A histidine, flanked by a proline and a lysine, marks a helix in our target, the sn-glycerol-3-phosphate import ATP-binding protein UgpC.

The target sequence: MAQIKLTDVGKRYANKGDDFAVRGVSYTVEDKEFVSLLGPSGCGKSTTLNMIAGLESVSEGTIEIDGVSVETLEPHKRDLAFVFQDYALYPHLSVYENIAFGMRMRRMPKAEIATRVREAAEQLGLVEQLRKRPRALSGGQRQRVALARAIARRPGVLLYDEPLSNLDALLRDRTRAELKLLHNEIGATSIYVTHDQEEAMSLSHKIAVMSRGRLEQYGSPEEIYSRPATEFVAGFVGKPRMNLFTAEPLERGLVAVPGTGLKVDLELMEFREKIRIGLRPSECHVVSASEEAAAGRVAVIEPLGAYSDVIVDIGGGELFVARESGFPEVRVGDHVTIDLRDAVRHVFDIETGLRCG

The starting design, an 84-residue minibinder: QDEEEILRELAKKQGLSEEEFDIFMEIYNAFGFGDDDDNDFDMVYGVIYFKIKKRMGIDDPEELQEIVEKFMMVLFQFIEYLEE

Folding the sequences together gives this model.
Amino acid sequence: MAQIKLTDVGKRYANKGDDFAVRGVSYTVEDKEFVSLLGPSGCGKSTTLNMIAGLESVSEGTIEIDGVSVETLEPHKRDLAFVFQDYALYPHLSVYENIAFGMRMRRMPKAEIATRVREAAEQLGLVEQLRKRPRALSGGQRQRVALARAIARRPGVLLYDEPLSNLDALLRDRTRAELKLLHNEIGATSIYVTHDQEEAMSLSHKIAVMSRGRLEQYGSPEEIYSRPATEFVAGFVGKPRMNLFTAEPLERGLVAVPGTGLKVDLELMEFREKIRIGLRPSECHVVSASEEAAAGRVAVIEPLGAYSDVIVDIGGGELFVARESGFPEVRVGDHVTIDLRDAVRHVFDIETGLRCG
Amino acid sequence: QDEEEILRELAKKQGLSEEEFDIFMEIYNAFGFGDDDDNDFDMVYGVIYFKIKKRMGIDDPEELQEIVEKFMMVLFQFIEYLEE
């Protein structure tokens, strides 16, 4: 129904020479798939979304929707719906009138408009709000009105531009669950821009992680988390942040982080030169040790309820973080070693940042 | 022609400048209001927002929103006129 394919997509803003806001972006969003664009501010995610929508021109490459190139079509010709960050509700219009607006502009028969508005309002729990104006609604209700407006015309493609960024944390959590359920119900092919990894990980079939205008990795939440393709993705996805260090070969299958007490067995992997090694805090455990056997000393313990982050000073100006269940038995100042038996070893090339093995 | 006269009168009531009205008419004509082949009017807000930003050099989101709301009110009032 609505496959979206980007091929070598790039955007250069006028009179900036060779400076690209987006470059070399290629991936395919399959019909009915929910895909997030994730990355830091200025990474090109909103620019990419706007190029798909036709709100920004494409400088290089092609964008296809259902096999048809759309990069030269005006936005209103692309058969998509867009949920803006600020919701773009018309404050002088009722909820009903906001949802109906586009269909009225097409002069759709009033009976059909009423049917579609009712259906969208029922799907989003807005039936009792239809006569109200946006100023009388909560932030979550305003967000649901914007969604109802978008889905009432039964689009094949839905585009979301940071739709939850204006909501407080509690409302964001609830609305995120509602969005996932809504997607399953309506099945529109969806692209969702966010800087929040929880949103991307929980909502998406696939995630496009972007950095500095380029695609770092495209894959399922599990692939992005378990096998980051670059050091950037490894450090960007997952909480607490992955422990990342430059390490040197010490002996066959063993590397050491210079100036620290940390040595890591890479098992069957061998390297002749410096590498970047990554270890996820949640897979590491802190164990009391004698001063002679210790990798470091506990510097800080941050209890967070169900788990605690234990920060270890491993020497050389480096800190190591382990996420422990509950409240740890170690105390600040204790000599400790780090149990890595449950930790996946992530290795990246020091020059390119690309995953090794 | 009669549509343009009505739209100009509505735009004057909403306080659009002559430059703003010219941009409005460009957008209005591009969307082909009343044309059964045009089925993506939900993008109207975005098109107005980016064209005003580009054409008038306005970066302040609140200033842009005020102008976009004027445009949308002209369109809504025109649609109401046509439905009478």
């Amino acid at each position: 129904m609505a496959q979206i394919k980007l091929t070598d997509v790039g955007k250069r803003y006028a009179n900036k020479g060779d400076d690209f806001a987006v470059r070399g972006v290629s991936y395919t969003v399959e019909d009915k798939e929910f895909v997030s664009l994730l990355g830091p501010s200025g990474c090109g995610k909103s620019t990419t979304l706007n190029m798909i929508a036709g709100l920004e021109s494409v400088s290089e490459g092609t964008i296809e929707i259902d096999g048809v190139s759309v990069e030269t079509l005006e936005p209103h010709k692309r058969d998509l719906a867009f949920v803006f960050q600020d919701y773009a509700l018309y404050p002088h219009l009722s909820v009903y009138e906001n949802i109906a607006f586009g269909m009225r502009m097409r002069r759709m028969p009033k009976a059909e408009i009423a049917t579609r508005v009712r259906e969208a309002a029922e799907q989003l729990g807005l039936v009792e709000q239809l006569r109200k104006r946006p100023r009388a609604l909560s932030g979550g209700q305003r967000q649901r009105v914007a969604l109802a407006r978008a889905i009432a015309r039964r689009p094949g493609v839905l585009l979301y531009d940071e739709p939850l960024s204006n909501l407080d944390a509690l409302l964001r959590d609830r609305t995120r669950a509602e969005l996932k359920l809504l997607h399953n119900e309506i099945g529109a092919t969806s692209i969702y821009v966010t800087h929040d990894q929880e949103e991307a990980m929980s909502l998406s079939h696939k995630i496009a992680v972007m950095s500095r205008g380029r695609l770092e990795q495209y894959g399922s939440p599990e692939e992005i988390y378990s096998r980051p393709a670059t050091e950037f993705v490894a450090g960007f996805v997952g909480k607490p942040r992955m422990n990342l260090f430059t390490a040197e070969p010490l002996e066959r299958g063993l590397v050491a982080v210079p100036g620290t007490g940390l040595k890591v067995d890479l098992e069957l992997m061998e390297f002749r030169e410096k590498i970047r090694i990554g270890l996820r805090p949640s897979e590491c455990h802190v164990v009391s040790a004698s001063e002679e056997a210790a990798a470091g000393r506990v510097a800080v313990i941050e209890p967070l309820g169900a788990y605690s982050d234990v920060i270890v000073d491993i020497g050389g100006g480096e800190l190591f973080v382990a996420r422990e269940s509950g409240f740890p038995e170690v105390r600040v100042g204790d000599h400790v070693t780090i149990d890595l038996r449950d930790a996946v070893r992530h290795v990246f090339d020091i020059e390119t940042g690309l995953r090794c093995g | 022609q009669d549509e343009e006269e009505i739209l100009r009168e509505l735009a004057k009531k909403q306080g659009l400048s002559e430059e703003e009205f010219d941009i409005f008419m460009e957008i209005y004509n591009a969307f082909g209001f009343g044309d059964d082949d045009d089925n993506d009017f939900d993008m109207v807000y975005g098109v107005i927002y980016f064209k005003i930003k580009k054409r008038m050099g306005i970066d302040d989101p609140e200033e842009l929103q005020e102008i976009v709301e004027k445009f949308m009110m002209v369109l809504f009032q025109f649609i109401e006129y046509l439905e009478e």

All structures and binding outcomes here are computed, with no experiment behind them. Each mutant is made from, and compared with, the best design so far, called the incumbent.

## Mutant 1

Are G46V, Q65N and I79L together expected to increase affinity for the target?

Result: Yes, an increase is expected, and this mutant becomes the incumbent. The starting design cannot be placed reliably on the target. Now V46, in binder helix 3, rests against the target's hydrophobic L55, F82 and F84. In binder helix 4, N65 meets target P91, while L79 only grazes target M105. Valine offers nonpolar surface that glycine lacks, but no single change can take the credit.

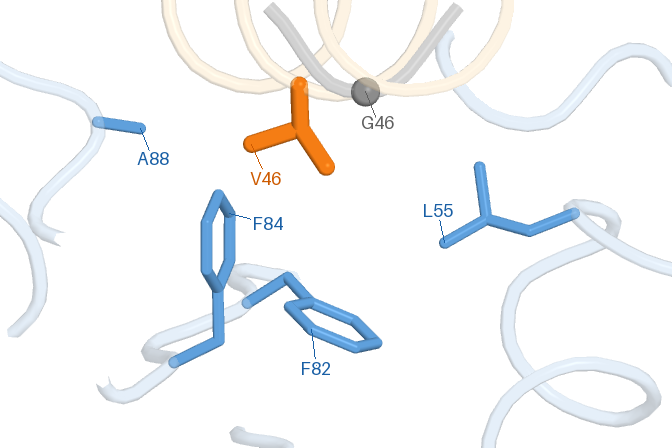
G46V, with the old residue gray, the new side chain orange, and target L55, F82, F84 and A88 blue. In every panel, a dashed line is a polar contact in that particular model; a bond that most other predictions lack is treated as absent in the text.

## Mutant 2

Does D42W compromise predicted binding?

Result: Yes, severely. In the incumbent, D42 on helix 3 forms salt bridges with target R149 and R153. Tryptophan puts a bulky, neutral ring in place of that negative charge, which probably explains why the mutant finds no convincing position.

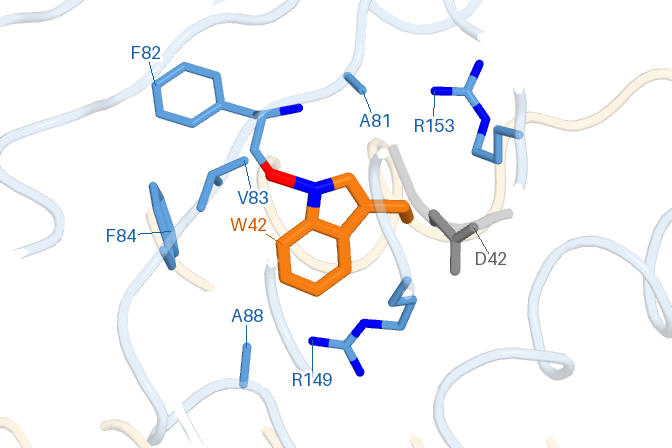
D42W beside target F82, F84, R149 and R153.

## Mutant 3

What is the call on E69D: keep, cut or indifferent?

Result: Indifferent; predicted binding is about flat, so the incumbent stays. Binder E69, on helix 4, lies against target Y90, P91 and H92 and hydrogen-bonds to the H92 backbone. The shorter aspartate makes no lasting contact. A new salt bridge from binder K54 to target E56 may compensate, or the lost contacts may matter little.

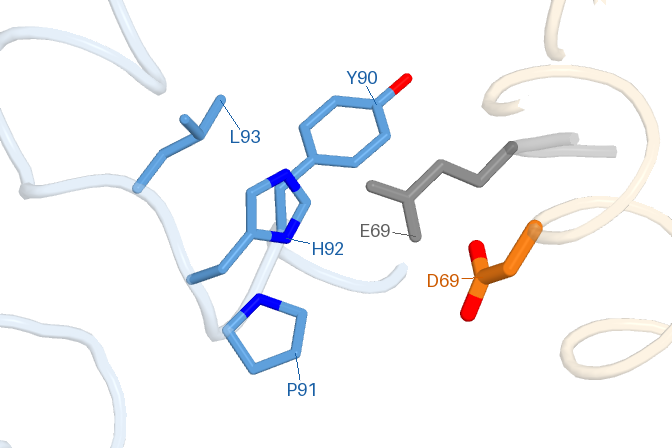
E69D beside target Y90, P91, H92 and L93.

## Mutant 4

Should we expect higher affinity from F50H, E69D and M72D combined?

Result: No; a decrease is expected. The incumbent's F50 touches target L55 and F84, and its M72 touches target Y90 and F101, whereas the mutant has no dependable binding position. E69D alone is about neutral, so suspicion falls on the added polarity at these hydrophobic patches, though neither of the other changes is isolated.

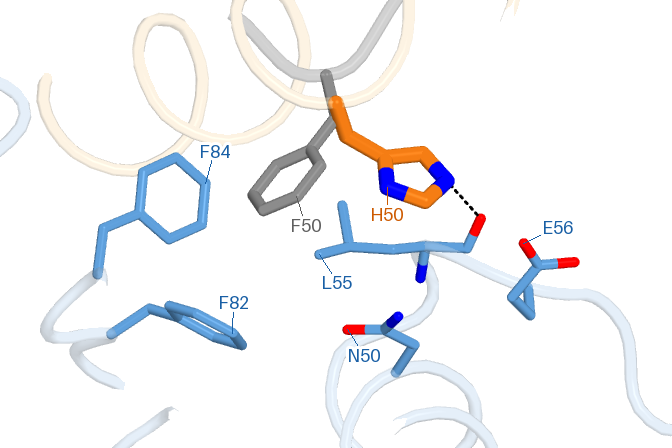
F50H near target L55, F82 and F84.

## Mutant 5

Is F31N predicted to compromise binding?

Result: No, it is predicted to strengthen it, and the change is carried forward. F31, in binder helix 2, leans on target H76, while asparagine only brushes target E74 and H76. Binder F33 now settles against that histidine, and binder D36 and E62 form salt bridges with target K77 and R142, respectively, although binder M72 leaves target F101. The smaller side chain may let its neighbours fit better.

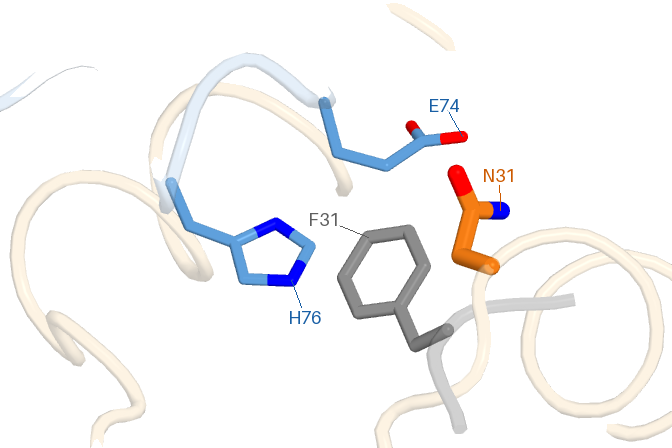
F31N beside target E74 and H76.

## Mutant 6

Keep, cut or indifferent: where do M43Y, F50Y and E62Y fall as a set?

Result: Cut; modelled binding worsens greatly. Binder M43 nestles among target P75, H76, L80 and F82, but tyrosine keeps only P75. Binder Y50 retains target L55 and adds N50 and a hydrogen bond to E56. Binder position 62 trades its salt bridge with target R142 for a hydrogen bond, and binder F33 and V44 lose target H76. A rigid ring may fit poorly where flexible methionine sits, but the three effects cannot be separated.

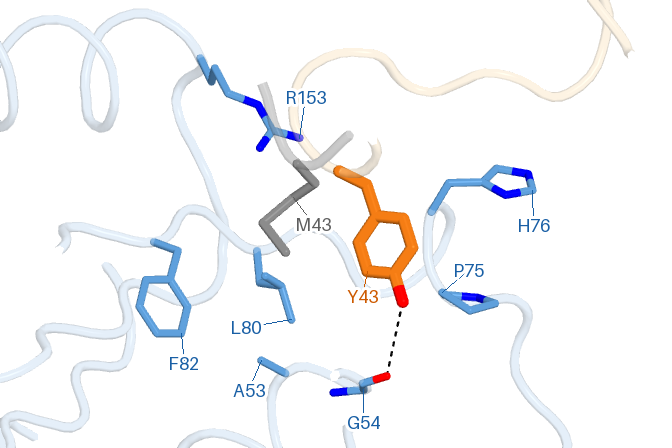
M43Y among target P75, H76, L80 and F82.

## Mutant 7

Is F41Y expected to raise affinity?

Result: Yes, a rise is expected, giving a new incumbent. On binder helix 3, tyrosine preserves phenylalanine's contact with target M105 and also reaches R106, perhaps because a polar-tipped ring suits a methionine beside an arginine. Nearby, binder N39 now touches target H76, and binder D40 makes a backbone-to-backbone hydrogen bond with it.

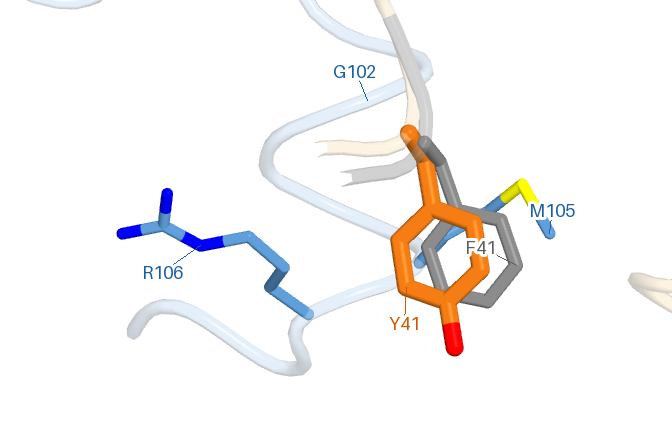
F41Y beside target G102, M105 and R106.

## Mutant 8

Does N39M weaken modelled binding?

Result: No, modelled binding is intact, though no better, so N39 stays. This binder loop residue touches target H76 and hydrogen-bonds to K77. Methionine instead makes a backbone hydrogen bond to target R106. Binder D40 loses its hydrogen bond to target H76, while binder F50 and K54 pick up target E56, so gains and losses may cancel.

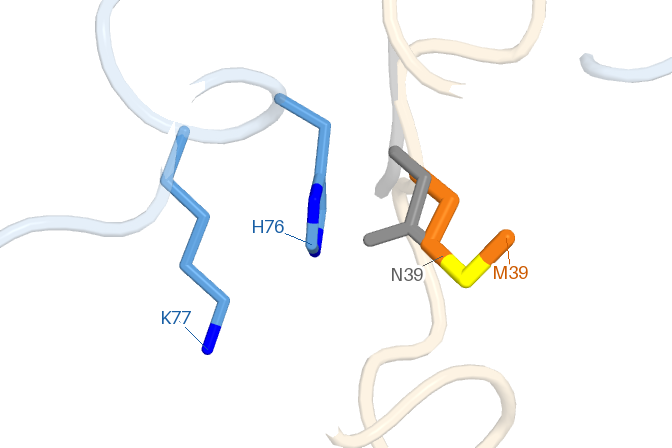
N39M near target H76 and K77.

## Mutant 9

Is D40F a keep, a cut or a matter of indifference?

Result: A cut; predicted binding falls sharply. Binder D40 pairs its backbone with that of target H76 and its charge with target R153. Phenylalanine still touches the histidine but makes neither polar link, and binder F33, N39 and D42 also shed contacts. Aspartate appears to anchor this loop.

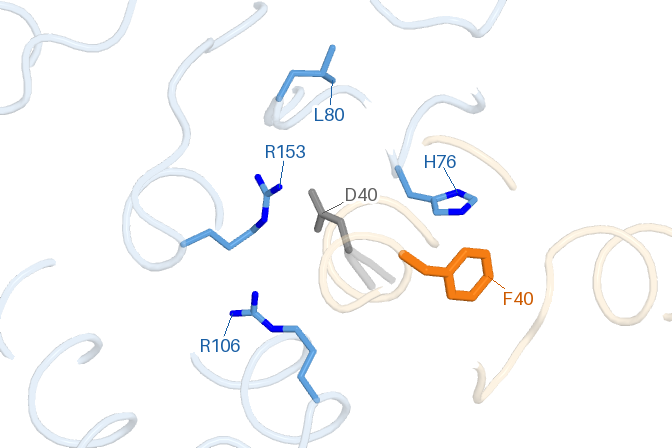
D40F among target H76, L80, R106 and R153.

## Mutant 10

Are V47A, Y49Q and N65H together expected to improve affinity?

Result: No; a large decrease is expected. Binder A47 still meets target P75, as valine does. Binder Y49 lies on target F84 and hydrogen-bonds to D86, whereas glutamine only skims them. At binder position 65, histidine keeps target P91 but exchanges A88 for a hydrogen bond to the L89 backbone, a bond that binder Y45 loses. Thinner packing along helix 3 is plausible, but this mutant cannot apportion the blame.

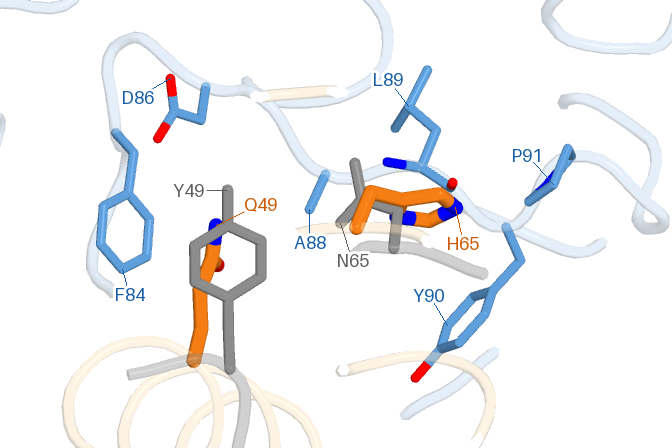
N65H and Y49Q near target F84, D86, A88, L89 and P91.

## Mutant 11

Is computed binding compromised by Y49I?

Result: Yes, it is computed to weaken. Isoleucine touches target F84 and A88 but has no hydroxyl to continue tyrosine's hydrogen bond with D86. Despite some gains elsewhere, binder M43, F50 and M73 lose target F82, F84 and Y90, respectively. Hydrophobicity alone seems insufficient here.

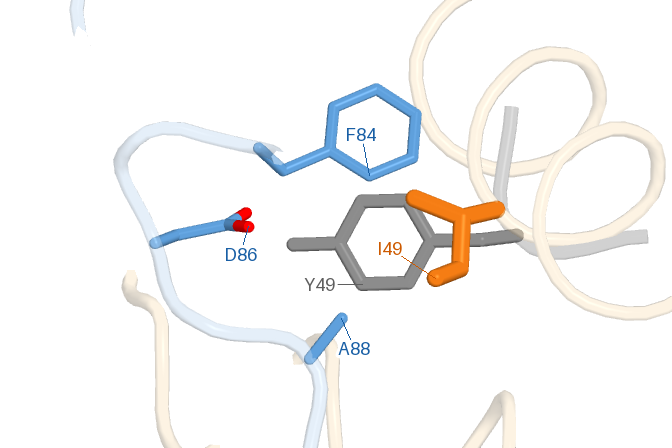
Y49I beside target F84, D86 and A88.

## Mutant 12

How would you call F50Q: keep, cut or indifferent?

Result: Indifferent; predicted binding hardly moves, and F50 remains. Like phenylalanine, glutamine lies against target L55 and F84, although both it and binder V46 fall out of contact with target F82. This helix 3 position apparently does not require a ring.

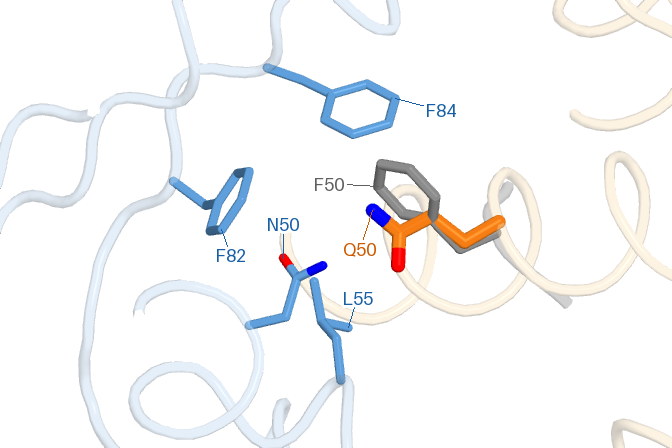
F50Q near target N50, L55, F82 and F84.

## Mutant 13

Would D40P be expected to increase affinity?

Result: No; a steep drop is expected, and the binder can no longer be placed with confidence. Proline lacks aspartate's charge for target R153 and constrains the backbone that pairs with target H76. As with phenylalanine, losing those polar links is a likely cause.

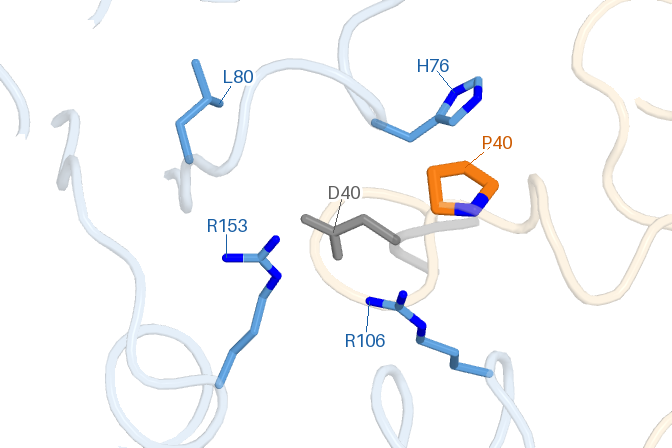
D40P among target H76, L80, R106 and R153.

## Mutant 14

Does Y49Q on its own compromise predicted binding?

Result: Yes, though less than when combined with V47A and N65H. Glutamine touches target F84 and A88 but misses D86, and binder D40 loses its backbone bond to target H76. Together with the isoleucine result, this suggests that tyrosine's value lies in covering target F84 while reaching D86.

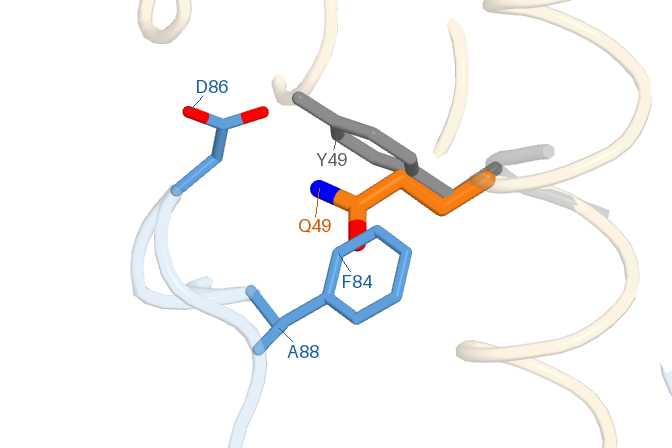
Y49Q beside target F84, D86 and A88.

## Mutant 15

What is the verdict on F33Q, Y45H and N65K together: keep, cut or indifferent?

Result: Cut; computed binding is far worse. In the incumbent, F33 rests on target H76, Y45 meets target A88 and Y90 and bonds to the L89 backbone, and N65 touches target A88 and P91. The mutant yields no reliable complex, so its contacts cannot tell us which change is responsible.

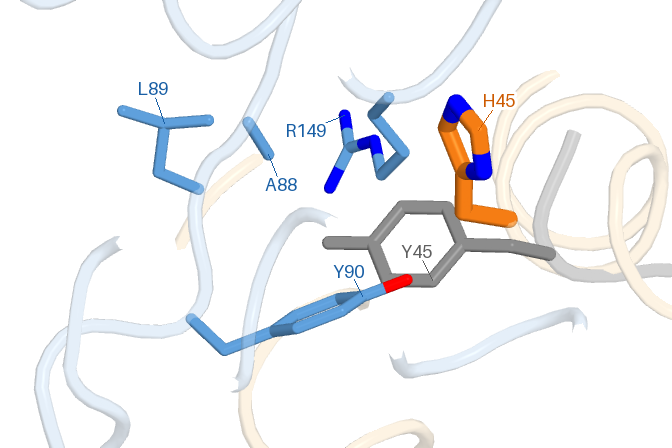
Y45H near target A88, L89, Y90 and R149.

## Mutant 16

Is an increase in affinity expected from F76E?

Result: Yes, an increase is expected, and the change is kept. On binder helix 4, F76 lies against target R104 and M105. Glutamate retains M105, adds target F101 and forms a salt bridge with R104. It probably suits this mixed surface because its carbon stem can pack while its tip answers the arginine's charge.

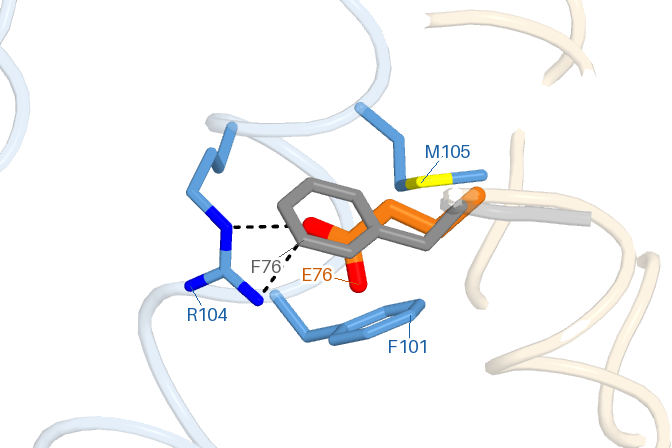
F76E beside target F101, R104 and M105.

## What the target wants

The best design overall is mutant 16, which carries F31N, F41Y, G46V, Q65N, F76E and I79L. It is predicted to bind far better than the start, with a confidently modelled interface.

Its sequence: QDEEEILRELAKKQGLSEEEFDIFMEIYNANGFGDDDDNDYDMVYVVIYFKIKKRMGIDDPEELNEIVEKFMMVLEQFLEYLEE

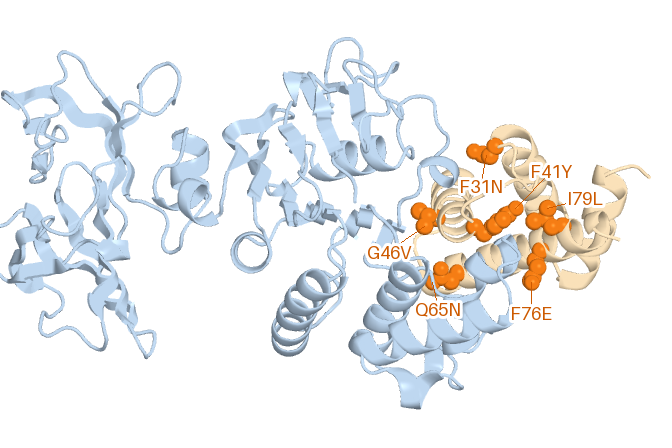
The whole final complex, with the target pale blue, the binder pale orange and the side chains that differ from the start as orange spheres.

The predictions favor a binder whose helix 3 lays nonpolar side chains, M43 and V46, across target L55, P75, L80, F82 and F84. They favor aspartates at binder positions 40 and 42, facing target R153, and tyrosines at 41, for target M105 and R106, and 49, for target F84 and D86. Around target H76, the preferred arrangement has binder F33 and the D40 backbone making contact, with a small polar residue at 31.

Binder Y45 and helix 4 follow the target loop from A88 to H92. Farther along, binder M72 and M73 cover target Y90 and F101, while binder E76 and E83 pair with target R104 and R107. Binder positions 39, 50 and 69 each tolerate the one substitution tried alone.

The predictions argue against replacing either key aspartate with an aromatic ring, putting proline at binder position 40, or exchanging binder Y49 for a side chain that misses target D86. Changes at binder positions 43, 45 and 72, or away from N65, also call for caution, although that evidence comes only from combined changes.